# Substitutions in a nanobody against 5-formyltetrahydrofolate cyclo-ligase

The target is 5-formyltetrahydrofolate cyclo-ligase from Exiguobacterium.

Target sequence: MLDKQTLRHAVHEQIRLLENRAVADAAIIHTVAALPEWRDAESVALTLSFGLEVDTRPLIHLAWQAGKTVLVPKVTKAGLTFHPLKSFDDVEPGVMGILEPTTPRVDASVDLCVVPGRVFDRCGYRIGWGGGYYDRFLTTYPGRTLSIAYDVQVLPEIPIESHDIPVELIVTERELIRCMQSSS

Starting nanobody, numbered sequentially: DVQLVESGGGLVQPGGSLRLSCAASGFTSDFLVDGWFRQAPGKEREFIGAINTRTGSTYYADSEQGRFTISRDNSKNTLYLQMNSLRPEDTAVYYCAKAYGVGPGFPNPDEYDYWGQGTLVTVSS

Predicted starting complex, target first:
Amino acid sequence: MLDKQTLRHAVHEQIRLLENRAVADAAIIHTVAALPEWRDAESVALTLSFGLEVDTRPLIHLAWQAGKTVLVPKVTKAGLTFHPLKSFDDVEPGVMGILEPTTPRVDASVDLCVVPGRVFDRCGYRIGWGGGYYDRFLTTYPGRTLSIAYDVQVLPEIPIESHDIPVELIVTERELIRCMQSSS
Amino acid sequence: DVQLVESGGGLVQPGGSLRLSCAASGFTSDFLVDGWFRQAPGKEREFIGAINTRTGSTYYADSEQGRFTISRDNSKNTLYLQMNSLRPEDTAVYYCAKAYGVGPGFPNPDEYDYWGQGTLVTVSS
Repeated sequence: MLDKQTLRHAVHEQIRLLENRAVADAAIIHTVAALPEWRDAESVALTLSFGLEVDTRPLIHLAWQAGKTVLVPKVTKAGLTFHPLKSFDDVEPGVMGILEPTTPRVDASVDLCVVPGRVFDRCGYRIGWGGGYYDRFLTTYPGRTLSIAYDVQVLPEIPIESHDIPVELIVTERELIRCMQSSS
Repeated sequence: DVQLVESGGGLVQPGGSLRLSCAASGFTSDFLVDGWFRQAPGKEREFIGAINTRTGSTYYADSEQGRFTISRDNSKNTLYLQMNSLRPEDTAVYYCAKAYGVGPGFPNPDEYDYWGQGTLVTVSS
């Protein structure tokens, strides 16, 4: 099995080679919007995508159009906090130019959390953007989980640590994966 | 192929200064974060600071704020670490690193996609 750094590099290069990423993004968004997990959620947590990630902004717009509460996570020393996003005027560049919410944190329940990642397996485990903060958050999170990804980001096998928490669903431009936890 | 090569390390007396360089080849504008880390023997890699390559925004670990300065020369594709007021505790192998994206985990070494070989800095009393 390749290490995390090698997998992240290989997957990044595959994403760079994708043709028609806008078409893939639209297919992913269309599938997410049709999910019962999406339709039933009154509140959703979504990141503001960057770089070669699947674009989350159209999904944010769909959530607003459907009257859902959109919450954006912010990393703090104490973990993830969630902040309402009512328009893109509610964010500004923060540390390292990362867009951060300007709204106050809330203790609102999150019905569906869209969890970011860079590499996934078919069991819902992820190699992420760092810190393990989603794995810690997910330990006590009672709601539903979903990741969006390009098909090339989903591999047969990735390195997994004992306290990693898998997501329940992965949506790619090619399929919906309802994940099963792998045996250790 | 992406390649990072650090230079400028060596022996320095306490209170002295060094400037480390990290020459990069094969990189594209896709890399958004350049970081500096160090590793003393038997310890884990410690974050020093990072720079967003597109905006120039910098961030430094609390312990290093004020003594170290990160800069880039985009025309030479070179990253710098200026270290002042060096102490024996700064003795370590210093690494530069690059990451494809800037996320909130940027101080975590696991978020970096490429690493240099390191350059040794020894601060002897």

Every structure and outcome here comes from a computer prediction rather than a laboratory measurement.

## 1. F106L

Relative to the starting nanobody, F106L makes the predicted interaction weaker. Phe106, in the binder's CDR3 loop, rests against the target's Val95, Met96 and Ile98, whereas leucine finds no stable contact. The smaller side chain probably cannot span this hydrophobic patch. The starting nanobody remains the parent, the design on which the next is built.

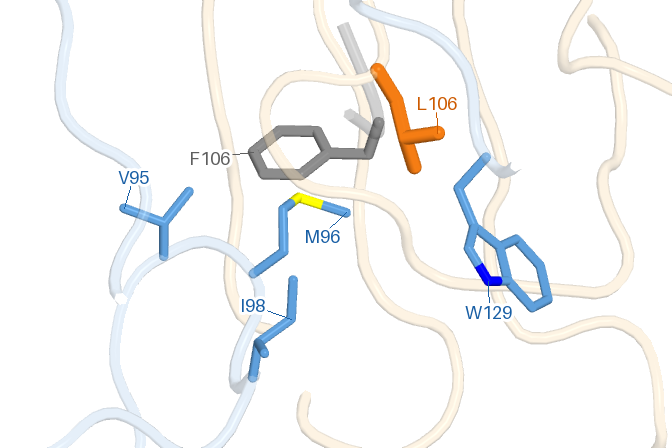
F106L, with the old side chain in gray, the new one in orange, and target Val95, Met96, Ile98 and Trp129 in blue. In every panel, a dashed line is a polar contact in that particular model; the text follows the consensus of the predictions, so the two can differ.

## 2. G103R

With G103R, affinity is expected to increase. Glycine at this CDR3 position only grazes the target, while arginine lies against target Phe50 and Trp129. Filling the space beside these rings is a plausible reason, although contacts also shift elsewhere: binder Tyr100 reaches Trp129, and binder Asp30 loses its salt bridge to target Arg16. This design becomes the parent.

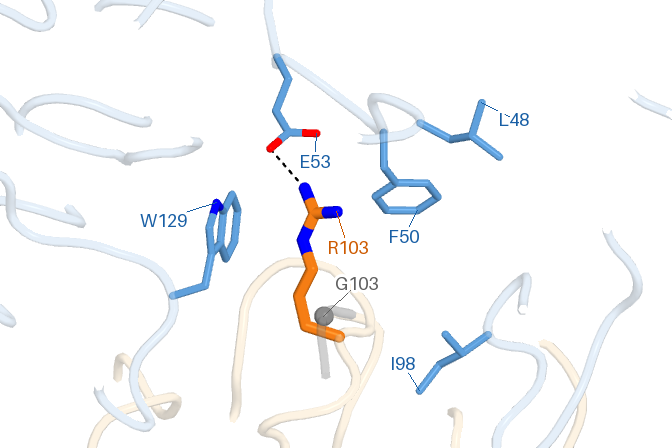
G103R beside target Leu48, Phe50, Glu53, Ile98 and Trp129.

## 3. Y100M/Y114L

Introducing Y100M/Y114L into CDR3 keeps predicted affinity about level. Methionine retains the tyrosine's contacts with target His12 and Trp129, and trades Gly51 and Leu52 for His9. Binder position 114 loses its hold on His9, while binder Asp113 gains a salt bridge to target Arg8. Gains and losses may cancel, and neither substitution is kept.

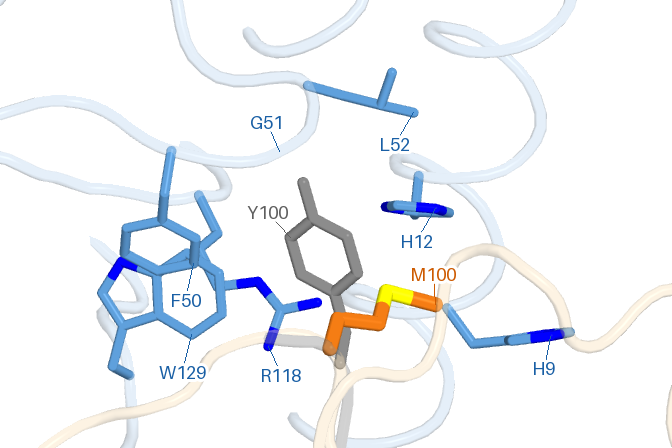
Y100M among target residues including His9, His12, Leu52 and Trp129.

## 4. R103L/P104I

Compared with the parent, R103L/P104I weakens the modelled interaction. In CDR3, Leu103 keeps target Phe50 but loses Trp129. Ile104 keeps target Val75 and exchanges Ile98 for Gly130 and Tyr134. Binder Asp110 also ends up near the like-charged target Glu161. Removing a rigid proline may reshape the loop, but this design cannot separate the two substitutions. Both are dropped.

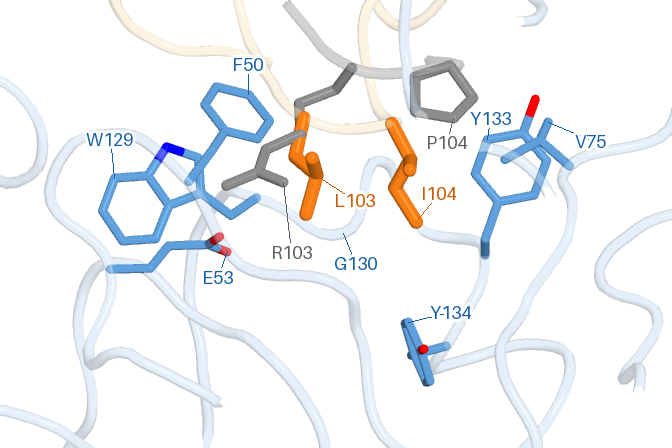
R103L/P104I with target residues including Phe50, Val75, Trp129 and Tyr134.

## 5. V102L

With V102L, predicted affinity stays about the same. Either side chain at this CDR3 position touches target Met96 and Ile98, so the extra carbon finds no new partner. Nearby, binder Tyr100 gains a hydrogen bond to target His9 but loses its backbone bond to Leu52 and its contact with Trp129. The parent is unchanged.

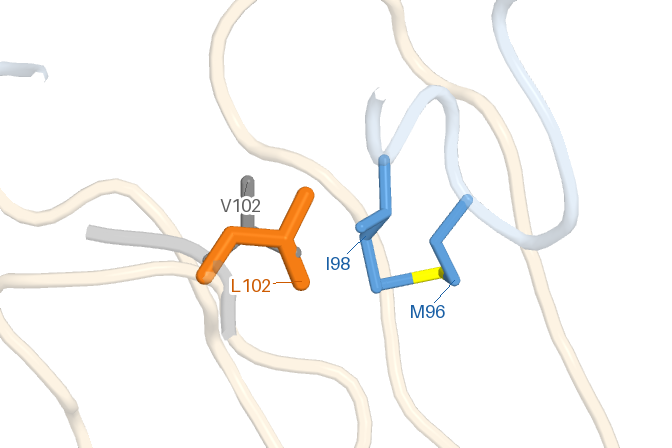
V102L next to target Met96 and Ile98.

## 6. A99S

Introducing A99S raises predicted affinity. Alanine at this CDR3 position has no lasting target contact, and serine only brushes target Trp129, so direct contact explains little. The effect may be indirect: binder Phe27, Asp30 and Ala50 now meet target Arg16, His12 and Met96, respectively. A99S joins G103R in the parent.

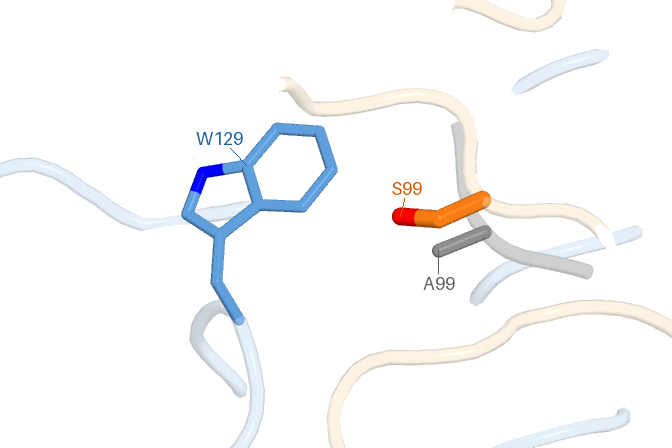
A99S near target Trp129.

## 7. F106M

Relative to the parent, F106M makes the computed interaction much weaker. Methionine still touches target Val95 and Met96 but misses Ile98, and binder Ser57 and Tyr59 come away from Met96. New contacts from binder Arg103, including a salt bridge to target Glu53, do not compensate. Together with F106L, this suggests that the patch prefers a broad, rigid ring to an aliphatic chain. Phe106 stays.

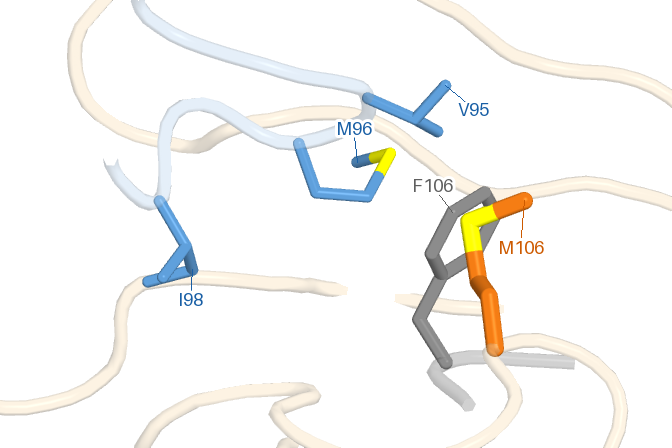
F106M with target Val95, Met96 and Ile98.

## 8. V102L/Y114H

With V102L/Y114H, affinity is predicted to increase. Binder Leu102 touches target Ile98, just as valine does in the parent. Binder His114 keeps the tyrosine's contact with target His9 and adds a hydrogen bond to it, as an imidazole ring is well equipped to do. That bond is a plausible contributor, since V102L alone changes little in design 5. That design has a different parent, however, so the credit stays with the pair. Both are carried forward.

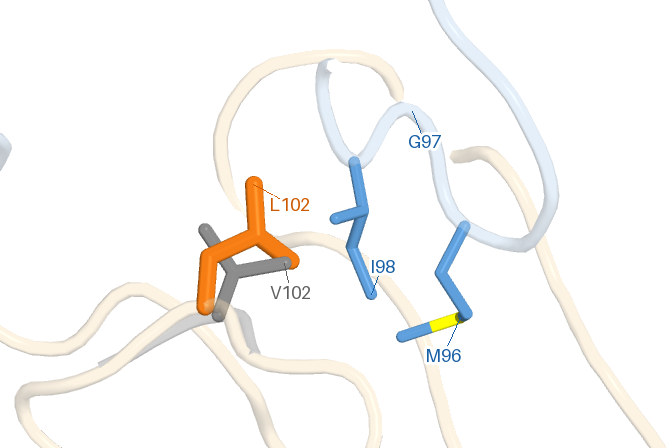
V102L beside target Met96, Gly97 and Ile98.

## 9. R103L

Introducing R103L roughly preserves predicted affinity. Leucine contacts target Phe50 and Trp129 as arginine does, suggesting that covering these rings matters more than positive charge. It also points toward P104I as the liability in design 4, though the parent has since changed. Arg103 is retained.

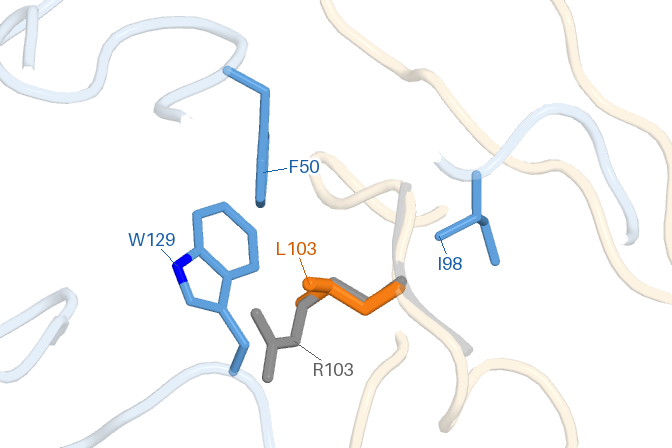
R103L with target Phe50, Ile98 and Trp129.

## 10. Y100I

Against the parent, Y100I makes the predicted interaction weaker. Isoleucine keeps target His12 but loses Trp129, and binder Phe27 leaves target Arg16. A short, branched side chain may lack the reach to bridge His12 and Trp129, which tyrosine and methionine both manage. The substitution is dropped.

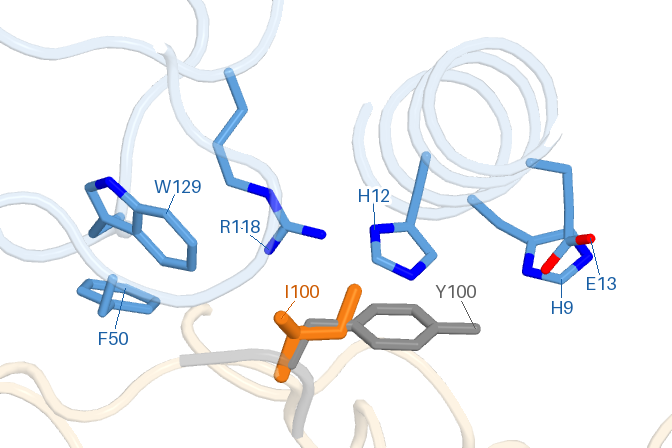
Y100I among target residues including His9, His12, Phe50 and Trp129.

## 11. S57A

With S57A, affinity is expected to stay put. Serine and alanine at this CDR2 position both sit against target Met96, so the hydroxyl appears to add little beside that nonpolar side chain. The parent keeps serine.

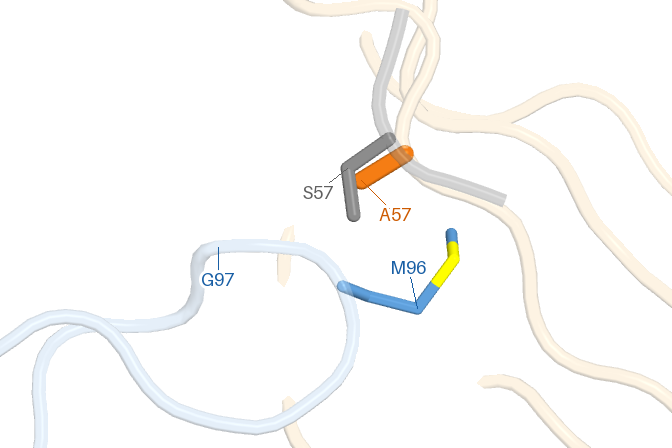
S57A next to target Met96 and Gly97.

## 12. N52I

Introducing N52I sharply lowers predicted affinity. In the parent, Asn52 of CDR2 hydrogen-bonds to the backbone of target Met96. With isoleucine, the nanobody cannot be placed reliably on the target, so there are no new contacts to interpret. An isoleucine side chain cannot form that bond, which may be an anchor for the interface. Asn52 stays.

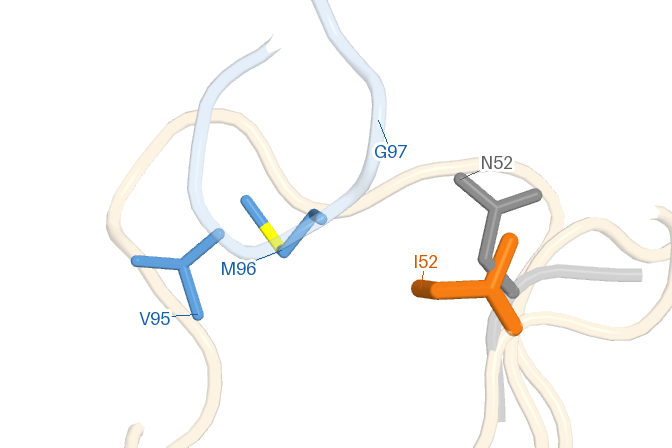
N52I with target Val95, Met96 and Gly97.

## 13. T58V/Y59V

Relative to the parent, T58V/Y59V weakens the computed interaction. In CDR2, position 58 only skims target Met96 before and after, and position 59 still touches target Val95 and Met96. These unchanged partners do not explain the loss. Valine may cover the patch less fully than tyrosine, but either substitution could be responsible. Neither is kept.

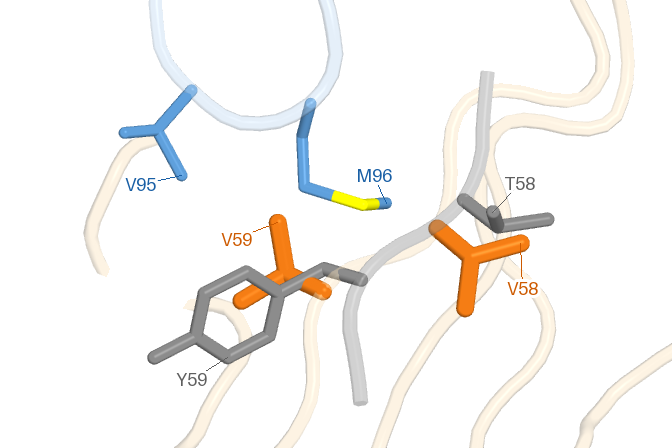
T58V/Y59V beside target Val95 and Met96.

## 14. Y100W

With Y100W, predicted affinity decreases. Tryptophan keeps target His12 and Trp129, adds a hydrogen bond to His12, and reaches Leu52 and Arg118, while binder Asp30 loses its packing against His12. The added contacts would not lead one to expect this result; perhaps the larger ring crowds its neighbors. Tyr100 stays.

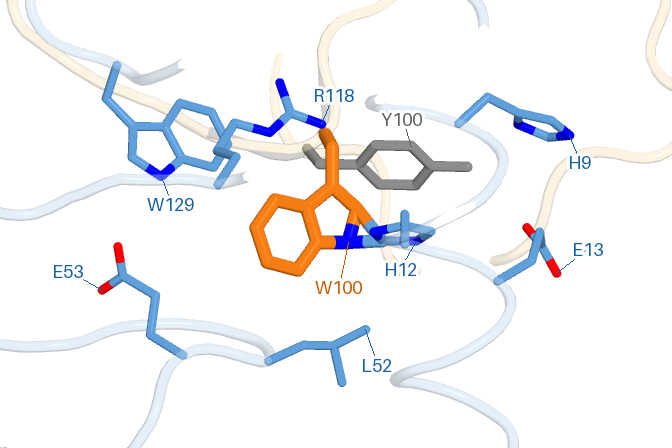
Y100W among target residues including His12, Leu52, Arg118 and Trp129.

## 15. Y112L

Introducing Y112L greatly lowers predicted affinity. Tyr112 in CDR3 has only glancing contact with target Gln5 and Arg8, and Leu112 even gains a backbone hydrogen bond to Gln5. However, binder Phe106 abandons target Val95, Met96 and Ile98 for Lys77. The tyrosine probably supports the loop shape that positions Phe106, and the parent keeps it.

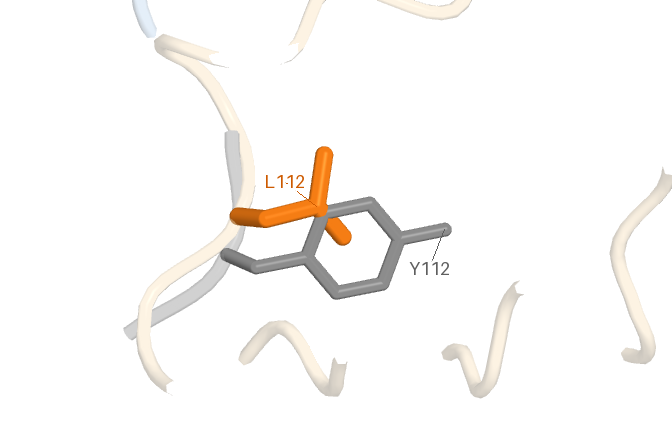
Y112L, with no target residue close enough to be drawn.

## What this target wants from a binder

The best overall is design 8, which carries A99S/V102L/G103R/Y114H. It has a confidently modelled interface and is predicted to bind far better than the starting nanobody.

Final sequence: DVQLVESGGGLVQPGGSLRLSCAASGFTSDFLVDGWFRQAPGKEREFIGAINTRTGSTYYADSEQGRFTISRDNSKNTLYLQMNSLRPEDTAVYYCAKSYGLRPGFPNPDEYDHWGQGTLVTVSS

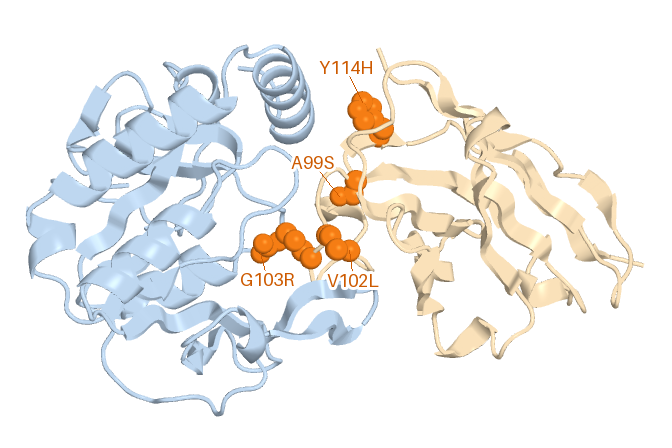
The final complex, with the target in pale blue, the binder in pale orange and the A99S/V102L/G103R/Y114H side chains as orange spheres.

The predictions favor a binder that surrounds the target's Val95, Met96 and Ile98 patch, with an aromatic ring at binder position 106, a hydrogen bond from Asn52 to the target backbone, and probably the ring of Tyr59. Binder position 103 needs enough side chain to cover target Phe50 and Trp129, and arginine or leucine serves. Tyrosine suits position 100, between target His12 and Trp129, and methionine may be tolerated.

Along the target's helix, the favored design uses polar contacts: binder Asp113 pairs with target Arg8 as well as the nearby strand's Arg118, and binder His114 bonds to target His9. Serine is preferred over alanine at binder position 99, while positions 57 and 102 accept conservative changes.

The predictions disfavor leucine or methionine at 106, isoleucine at 52, isoleucine or tryptophan at 100, and leucine at 112. Replacing Pro104 may also be costly. A binder residue with little target contact can still matter if it holds CDR3 in shape.